# Swapping side chains on a minibinder for L-dopachrome isomerase

The target is an L-dopachrome isomerase from the fungal family Dacrymycetaceae. Its binding site spans two helices and their adjoining loops, mixing hydrophobic and charged side chains.

Target sequence: MPHVVLSTNVQFEDEKVLVQKLGQASAQILGKDITAFLVQYRYDPNLAFAGTFDPAWMLQVGSTRNPADREQYALGVINAEANERYTAEYWEFAQSLALPKDRGYITYFDPGWENWGARGATLAFRDPKRLKA

The binder has 76 residues and meets this site with two helices and the loop between them.

Starting sequence: DPPPPTPDELAERERRRRRREKKFAIVDREYQKRIAKVAKKMQAKRKGNKGPLDFSPGLELFDEFMKARRKIEEQD

Co-folded model of the target and the binder:
């Protein structure tokens, strides 16, 4: 159930379509179904990078393992090896928006499924092994 | 638990990874050149160099890039 946020001091036409495209790209990059995504675009004219307000961006990618997904049960999608591939693909996405390749960061955050609430409970609470106890 | 991979299995995994990375590097370099040109055109069309940017031409190339990368993954 990823949460993806693009923050930038650059405005785009048709922001809802941008959000949809970011979600579609993220689903392809992370290898998850689009229905699991919460996606935001944030325009912040006061975003600064290296002490200036020239075009800049930040991408925050949050995800954790999911008890309903066999491939993600033991290992979440966020890990050092996979993050290298994600970074290469997200960098191309940012450049496709004409964002500067040298004025942005991506962070990857896995809070742990015990710290991820969805539909009234944590993902850890829905673990079949925990429910047997 | 499955047994740990043998040295030969590790060496073969590494060879496949290197081949895939070389193919990715070719695709990445080509699309980086193309997107840089399109991005300049996108910026040049922006009214007053401060108006909203039309991302459509860039994201069309991004879709091609992603298809090219995924095709490489399918071959391996």
């Amino acid at each position: 159930m990823p949460h993806v946020v693009l923050s930038t001091n650059v405005q785009f036409e048709d922001e809802k379509v941008l959000v949809q495209k970011l979600g579609q790209a993220s689903a392809q990059i992370l290898g998850k179904d689009i229905t699991a995504f919460l996606v935001q675009y944030r325009y912040d004219p006061n975003l600064a990078f290296a002490g200036t307000f020239d075009p800049a961006w930040m991408l925050q990618v949050g995800s954790t393992r999911n008890p309903a997904d066999r491939e993600q049960y033991a290992l979440g999608v966020i890990n050092a090896e996979a993050n290298e591939r994600y970074t290469a693909e997200y960098w191309e996405f940012a450049q496709s928006l004409a964002l500067p390749k040298d004025r942005g960061y991506i962070t990857y955050f896995d809070p742990g499924w015990e710290n991820w609430g969805a539909r009234g409970a944590t993902l850890a609470f829905r673990d079949p092994k925990r429910l047997k106890a | 638990d499955p047994p740990p991979p043998t040295p030969d299995e590790l060496a073969e995994r590494e060879r496949r990874r290197r081949r895939r990375e070389k193919k990715f590097a070719i695709v990445d370099r080509e699309y980086q050149k193309r997107i840089a040109k399109v991005a300049k055109k996108m910026q040049a069309k922006r009214k007053g160099n401060k108006g909203p940017l039309d991302f459509s031409p860039g994201l069309e190339l991004f879709d091609e890039f992603m298809k090219a990368r995924r095709k490489i993954e399918e071959q391996d």

Every structure here is predicted, and each verdict on binding is computed from those structures rather than measured. Each step applies its swaps to the best design so far, the incumbent, and is judged against it.

## Step 1: Tyr31Phe + Ile35Lys + Phe62Ile

All told, the Tyr31Phe + Ile35Lys + Phe62Ile variant is predicted to bind far more weakly, so the starting design stays. In that design, Tyr31 only grazes target Glu92, Ile35 rests on target Gln95 and Ser96, and Phe62 nestles against target Ala25, Glu92 and Phe93. The variant cannot be placed reliably on the target. Disturbed packing on both binder helices is a plausible cause.

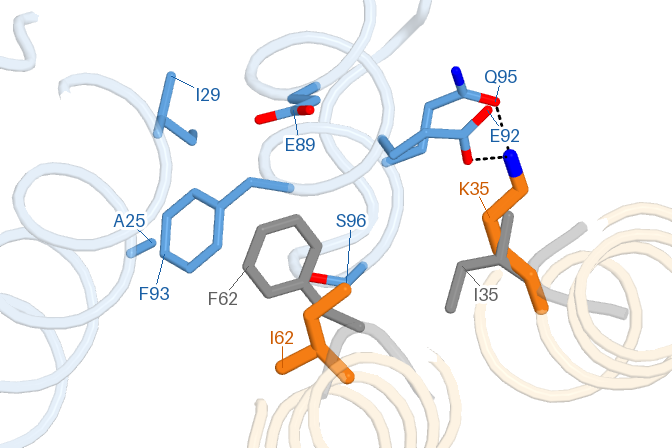
Phe62Ile and Ile35Lys, with old side chains gray and new ones orange, beside target residues in blue, including Ala25, Phe93 and Gln95. Here and below, any dashes link polar atoms that lie close in one sampled model; the text follows the consensus of the predictions, so the two can differ.

## Step 2: Phe65Lys + Arg69Ile

Applied to this binder, Phe65Lys + Arg69Ile is predicted to be highly detrimental to binding, and is discarded. On the binder's second helix, Phe65 lies against target Glu89 and Glu92, while Arg69 forms a salt bridge with Glu89. Lys65 pairs with Glu92, but neither new residue holds Glu89, and binder Met66 loses it too. The new charge pair apparently cannot replace the lost packing.

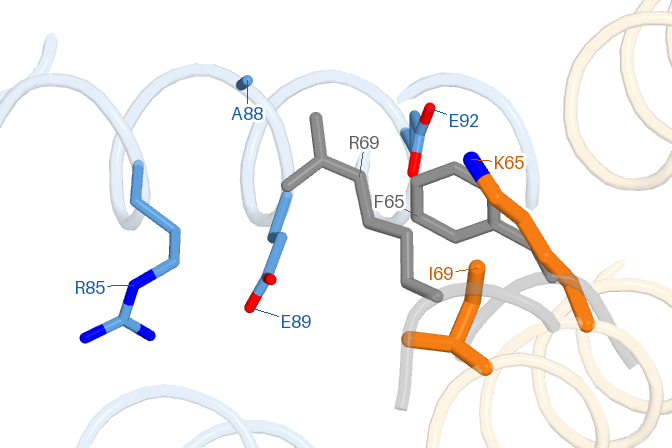
Phe65Lys and Arg69Ile beside target Arg85, Glu89 and Glu92.

## Step 3: Phe55Met + Glu73Gln

Given Phe55Met + Glu73Gln, the model would expect greatly diminished binding, and the incumbent stands. Phe55, at the start of the binder's second helix, occupies a hydrophobic patch formed by target Phe12, Val17, Leu18 and Leu97. Methionine reaches all of these plus Asp14, while Gln73 removes a negative charge near target Glu89. These contacts do not explain the loss, although holding a flexible methionine in place may carry a cost.

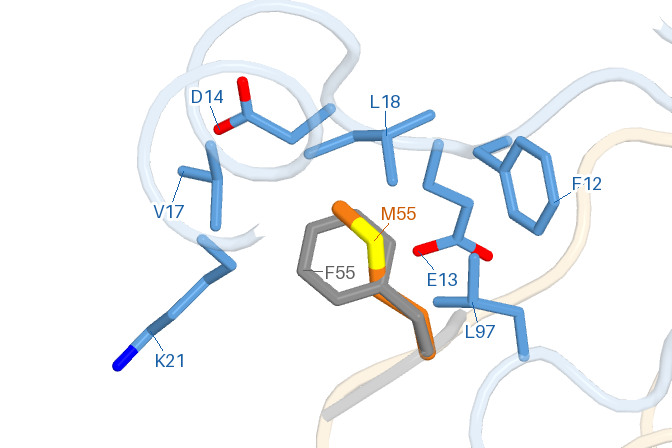
Phe55Met among target Phe12, Val17, Leu18 and Leu97.

## Step 4: Leu53Glu + Phe62His + Arg70Leu

Overall, the Leu53Glu + Phe62His + Arg70Leu variant is predicted to bind about as well as the incumbent, and is not adopted. In the binder's loop, Glu53 loses target Ala98 but keeps the backbone hydrogen bonds to target Gln11 and Glu13, which need no particular side chain. His62 stays on target Phe93, perhaps because its flat ring can stand in for phenylalanine. Leu70 gives up a salt bridge to target Glu89 and a hydrogen bond to target Gln28, suggesting that neither is essential.

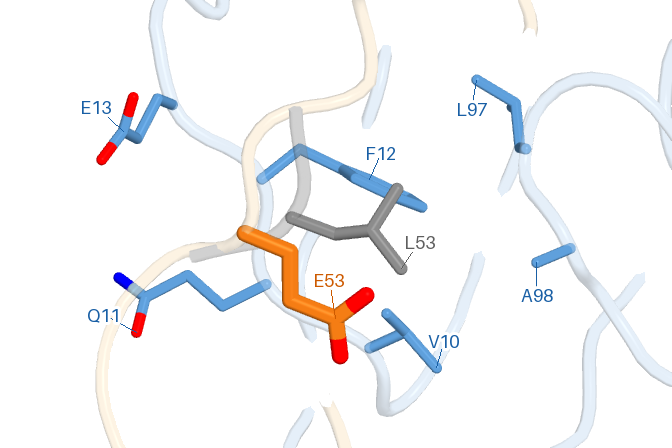
Leu53Glu beside target Gln11, Phe12, Glu13 and Ala98.

## Step 5: Leu53Trp + Asp54Tyr + Phe62Val

In this binder, Leu53Trp + Asp54Tyr + Phe62Val is predicted to harm binding severely, and is dropped. Trp53 touches target Val10, Phe12 and Ala98, but its backbone no longer bonds to Gln11 and Glu13. Tyr54 removes a negative charge near target Glu13, and Val62 falls short of target Ala25. The whole binder shifts, with its Ala39 and Met42 losing their packing. The bulky tryptophan may dislodge the loop, though losing the ring at binder position 62 could also be responsible.

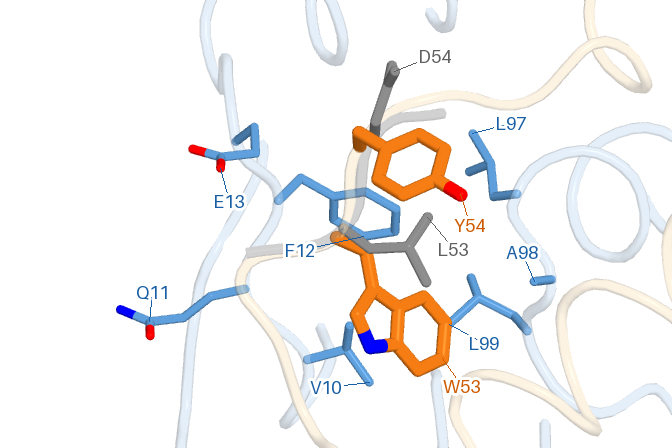
Leu53Trp and Asp54Tyr beside target Val10, Phe12, Glu13 and Ala98.

## Step 6: Pro52Val + Phe62Ala

With Pro52Val + Phe62Ala, the model would expect much weaker binding, so neither swap is kept. In the binder's loop, Val52 retains proline's contacts with target Phe12 and Glu13 and adds Gln11. Ala62, however, loses target Ala25, Glu92 and Phe93 and merely brushes Ser96. The space left by shrinking a ring to a methyl group is the likelier cause.

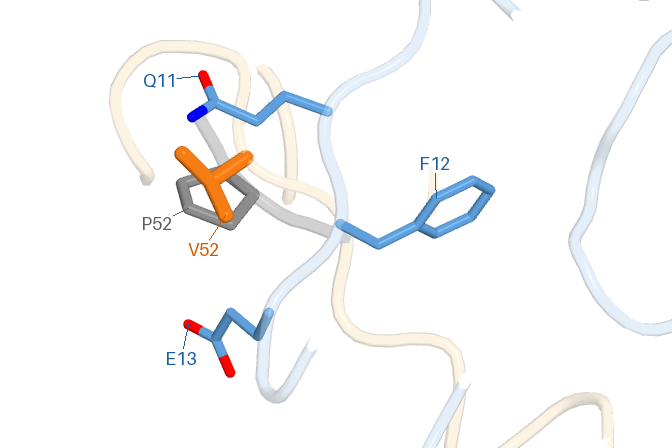
Pro52Val beside target Gln11, Phe12 and Glu13.

## Step 7: Ile35Leu + Phe62Met

All told, the Ile35Leu + Phe62Met variant is computed to bind far more weakly, and is set aside. Leu35 keeps target Gln95 but loses Ser96. Met62 touches target Phe93 and Ser96 without holding Ala25 or Glu92, and nearby binder Phe65 comes away from target Glu89 and Glu92. Both swaps preserve hydrophobic character, so side-chain shape appears to matter as well.

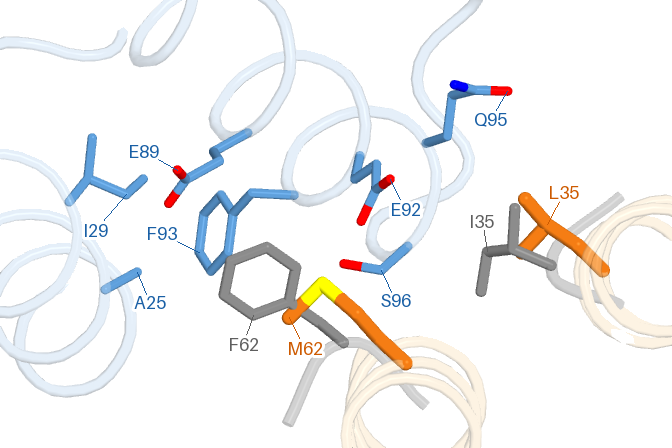
Phe62Met and Ile35Leu with target Ala25, Glu92, Phe93, Gln95 and Ser96.

## Step 8: Phe55Ile + Phe65His + Arg69Asn

Applied to this binder, Phe55Ile + Phe65His + Arg69Asn is predicted to be roughly neutral for binding, leaving the incumbent in place. Ile55 still sits against target Phe12, Leu18 and Leu97, so a branched hydrophobic residue seems adequate there. His65 both rests on target Glu92 and hydrogen-bonds to it. Asn69 forfeits the salt bridge to target Glu89, which suggests that losing this bridge does not by itself explain step 2.

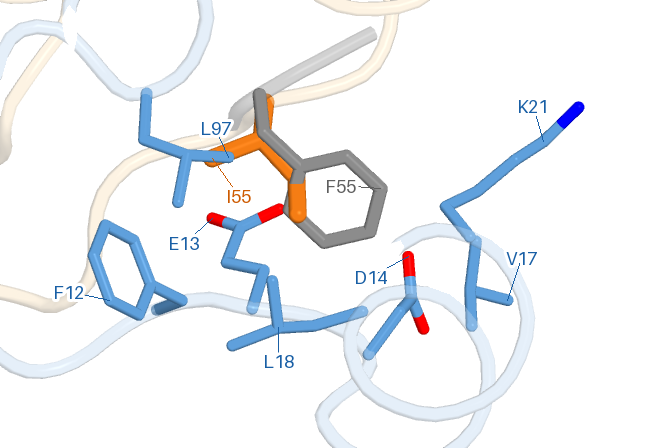
Phe55Ile among target Phe12, Val17, Leu18 and Leu97.

## Step 9: Pro52Lys + Leu53Ile

Given Pro52Lys + Leu53Ile, the model would expect improved binding, and this variant becomes the incumbent. Lys52 lies along target Gln11 and Phe12, where proline touched Phe12 and Glu13. Ile53 preserves leucine's backbone bonds and its packing against target Phe12 and Ala98. Binder Asn49 gains a hydrogen bond to target Glu13, and binder Met42 takes over from Gln43 in packing against target Ala98. The loop may settle better against this acidic stretch, but neither swap can be credited alone.

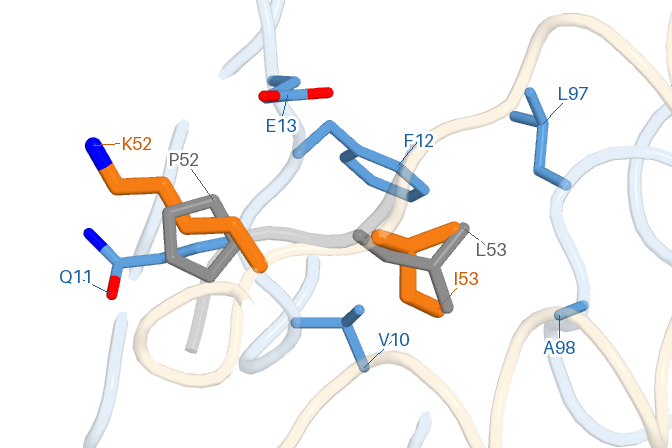
Leu53Ile and Pro52Lys beside target Gln11, Phe12, Glu13 and Ala98.

## Step 10: Phe62Val + Phe65Arg

Overall, the Phe62Val + Phe65Arg variant is predicted to bind far more weakly than the new incumbent, and is rejected. The original rings together cover target Ala25, Glu89, Glu92 and Phe93. No dependable arrangement of the complex emerges without them, so the new contacts are unknown. Removing both probably strips the binder's second helix of much of its packing surface.

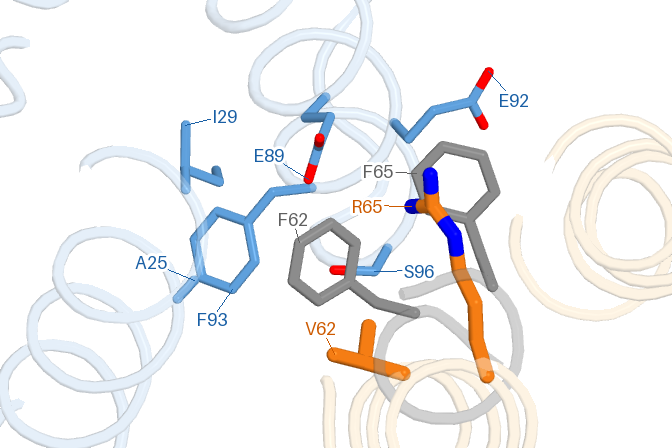
Phe62Val and Phe65Arg with target Ala25, Glu89, Glu92 and Phe93.

## Step 11: Ala39Tyr + Phe55Tyr + Phe62Leu

Applied to the incumbent, Ala39Tyr + Phe55Tyr + Phe62Leu is predicted to be detrimental to binding, and is not carried forward. On the binder's first helix, Tyr39 reaches beyond target Ala98 to Gln95 and Leu99. Tyr55 keeps its hydrophobic partners and adds hydrogen bonds to the target backbone at Glu13, Asp14 and Leu18. Meanwhile, Leu62 misses target Ala25, binder Met42 leaves target Leu97, and binder Gly58 loses its backbone bond to target Ser96. New hydrogen bonds need not bring a net gain, since polar groups must shed water to make them.

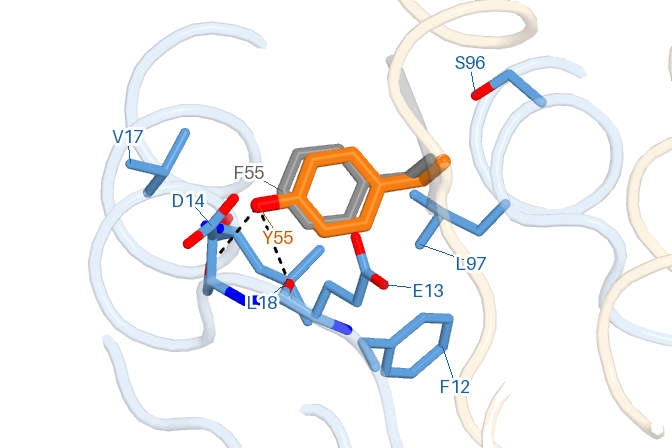
Phe55Tyr among target Phe12, Glu13, Asp14, Leu18 and Leu97.

## Step 12: Asn49Lys + Gly58His

With Asn49Lys + Gly58His, the model would expect sharply diminished binding, so the incumbent holds. In the binder's loop, Asn49 hydrogen-bonds to target Glu13, which Lys49 scarcely reaches despite its opposite charge. His58 loses glycine's bond to target Ser96 and finds no lasting partner, while neighboring binder Leu59 comes off target Phe93 and Leu97. Glycine, with no side chain, probably lets this helix approach more closely.

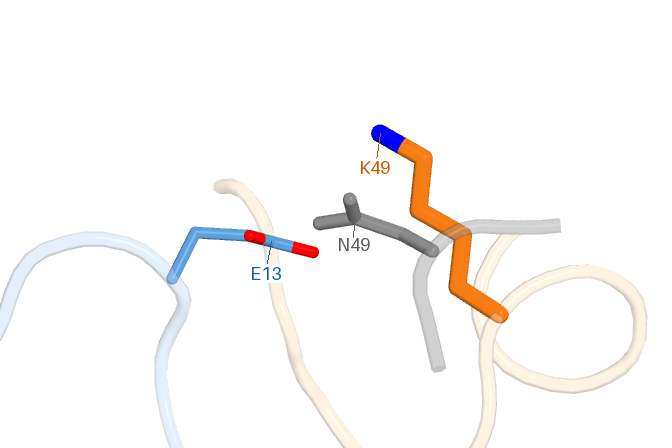
Asn49Lys beside target Glu13.

## Step 13: Phe55His + Arg70Gln

All told, the Phe55His + Arg70Gln variant is predicted to bind more weakly, and is discarded. His55 hydrogen-bonds to the target backbone at Glu13 and Asp14 but loses Leu97. Gln70 surrenders arginine's bonds to target Gln28 and Glu89. Because step 4 tolerates losing those bonds, suspicion falls on placing a polar ring in the hydrophobic patch.

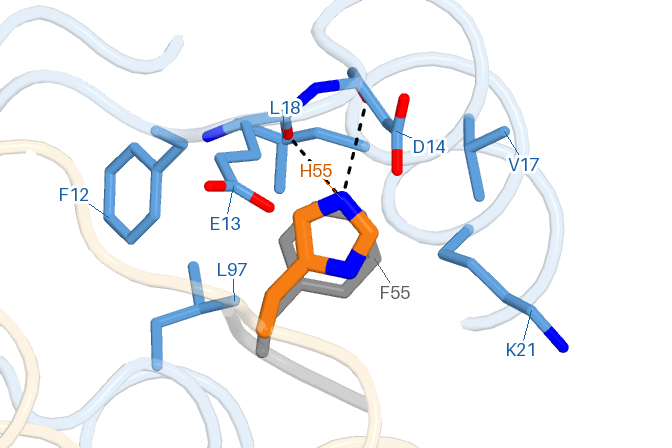
Phe55His among target Phe12, Glu13, Asp14 and Leu97.

## Step 14: Ile35Val + Gln43Leu + Ser56Lys

Applied to the incumbent, Ile35Val + Gln43Leu + Ser56Lys is predicted to be beneficial for binding, and all three swaps are carried forward. On the binder's first helix, Val35 touches target Gln95 and Ser96, where the incumbent's isoleucine reaches only Gln95. Leu43 trades a hydrogen bond to the backbone of target Ala98 for nonpolar contact with that residue. Like the serine it replaces, Lys56 has no consistent target partner. A snugger first helix is a plausible explanation, though the added charge could also help near an acidic surface.

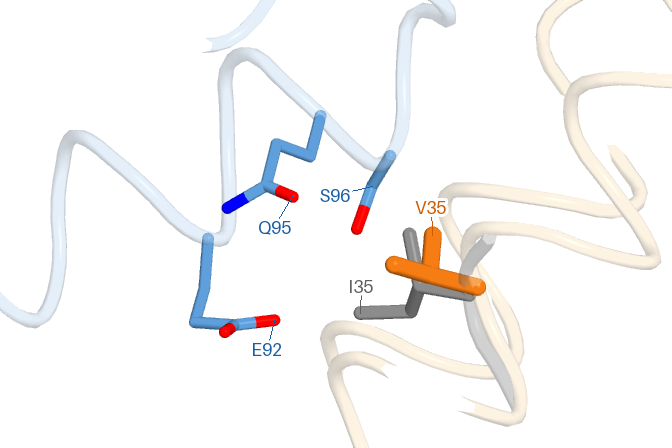
Ile35Val beside target Glu92, Gln95 and Ser96.

## Step 15: Leu59Ile + Asp63Phe + Phe65Tyr

Given Leu59Ile + Asp63Phe + Phe65Tyr, the model would expect essentially unaltered binding, and the incumbent stays. Ile59 keeps leucine's contacts with target Lys21, Phe93 and Leu97. Phe63 reaches target Gln24, Ala25 and Gln28, where aspartate had no stable contact, while Tyr65 holds target Glu92 but loses Glu89. The extra packing either adds little or is offset by the other changes.

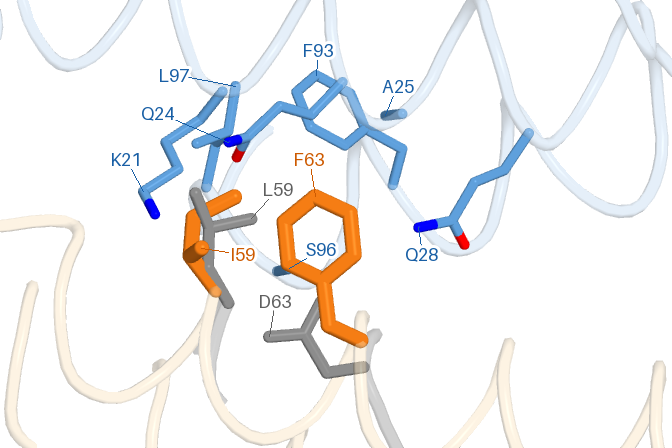
Leu59Ile and Asp63Phe with target Lys21, Gln24, Gln28, Phe93 and Leu97.

## Step 16: Lys52Arg + Ile53Arg + Leu59Ile

Overall, the Lys52Arg + Ile53Arg + Leu59Ile variant is predicted to bind more weakly, and is not kept. Arg52 gains a salt bridge to target Glu15, Arg53 adds hydrogen bonds to the target backbone at Leu97 and Ala98, and Ile59 keeps the same partners. However, binder Asn49 lets go of target Glu13, and binder Met42 loses target Leu97. Accommodating two long, charged side chains may disturb the loop's surroundings more than their new bonds repay.

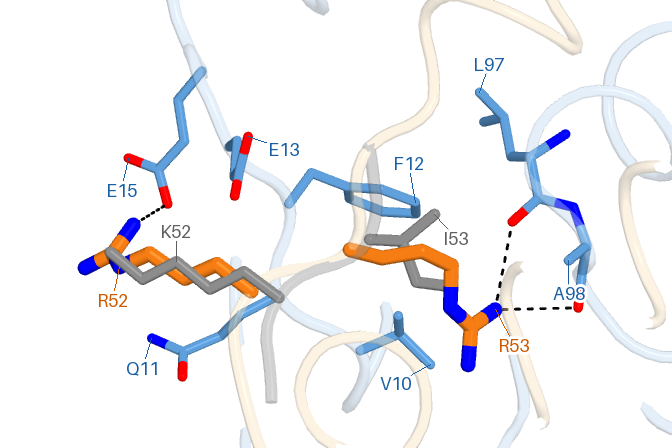
Ile53Arg and Lys52Arg with target Phe12, Glu13, Glu15, Leu97 and Ala98.

## The resulting design

The best design by prediction comes from step 14 and carries Ile35Val + Gln43Leu + Pro52Lys + Leu53Ile + Ser56Lys. Its interface is modelled with confidence, and it is expected to bind better than the starting design.

Final sequence: DPPPPTPDELAERERRRRRREKKFAIVDREYQKRVAKVAKKMLAKRKGNKGKIDFKPGLELFDEFMKARRKIEEQD

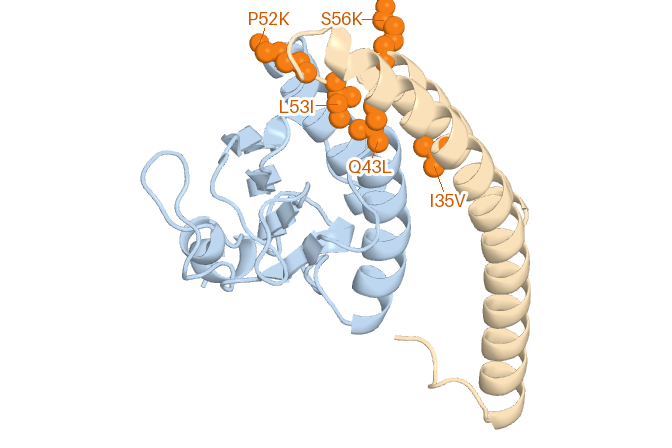
The final complex, with the target pale blue, the binder pale orange and side chains that differ from the start as orange spheres.

## What this target wants from a binder

Because the swaps come in groups, preferences at single positions are inferences. On the binder's second helix, the predictions favor phenylalanine or isoleucine at 55, against target Phe12, Leu18 and Leu97, followed by glycine at 58 and leucine or isoleucine at 59. They favor flat rings at 62 and 65, against target Phe93 and Glu92 respectively. Phenylalanine serves at both, with histidine tolerated at either and tyrosine at 65. The salt bridges from binder Arg69 and Arg70 look more dispensable.

In the binder's loop, the predictions favor backbone pairing from position 53 to target Gln11 and Glu13, best with Lys52 and Ile53 together and Asn49 on target Glu13. On the first helix, they favor nonpolar Val35, Ala39, Met42 and Leu43 along target Gln95 to Ala98.

They argue against non-aromatic residues at binder position 62, positive charge at 65, bulk at 58, methionine or polar rings at 55, and tryptophan or arginine at 53. Above all, they disfavor extra polar bonds that come at the expense of existing packing.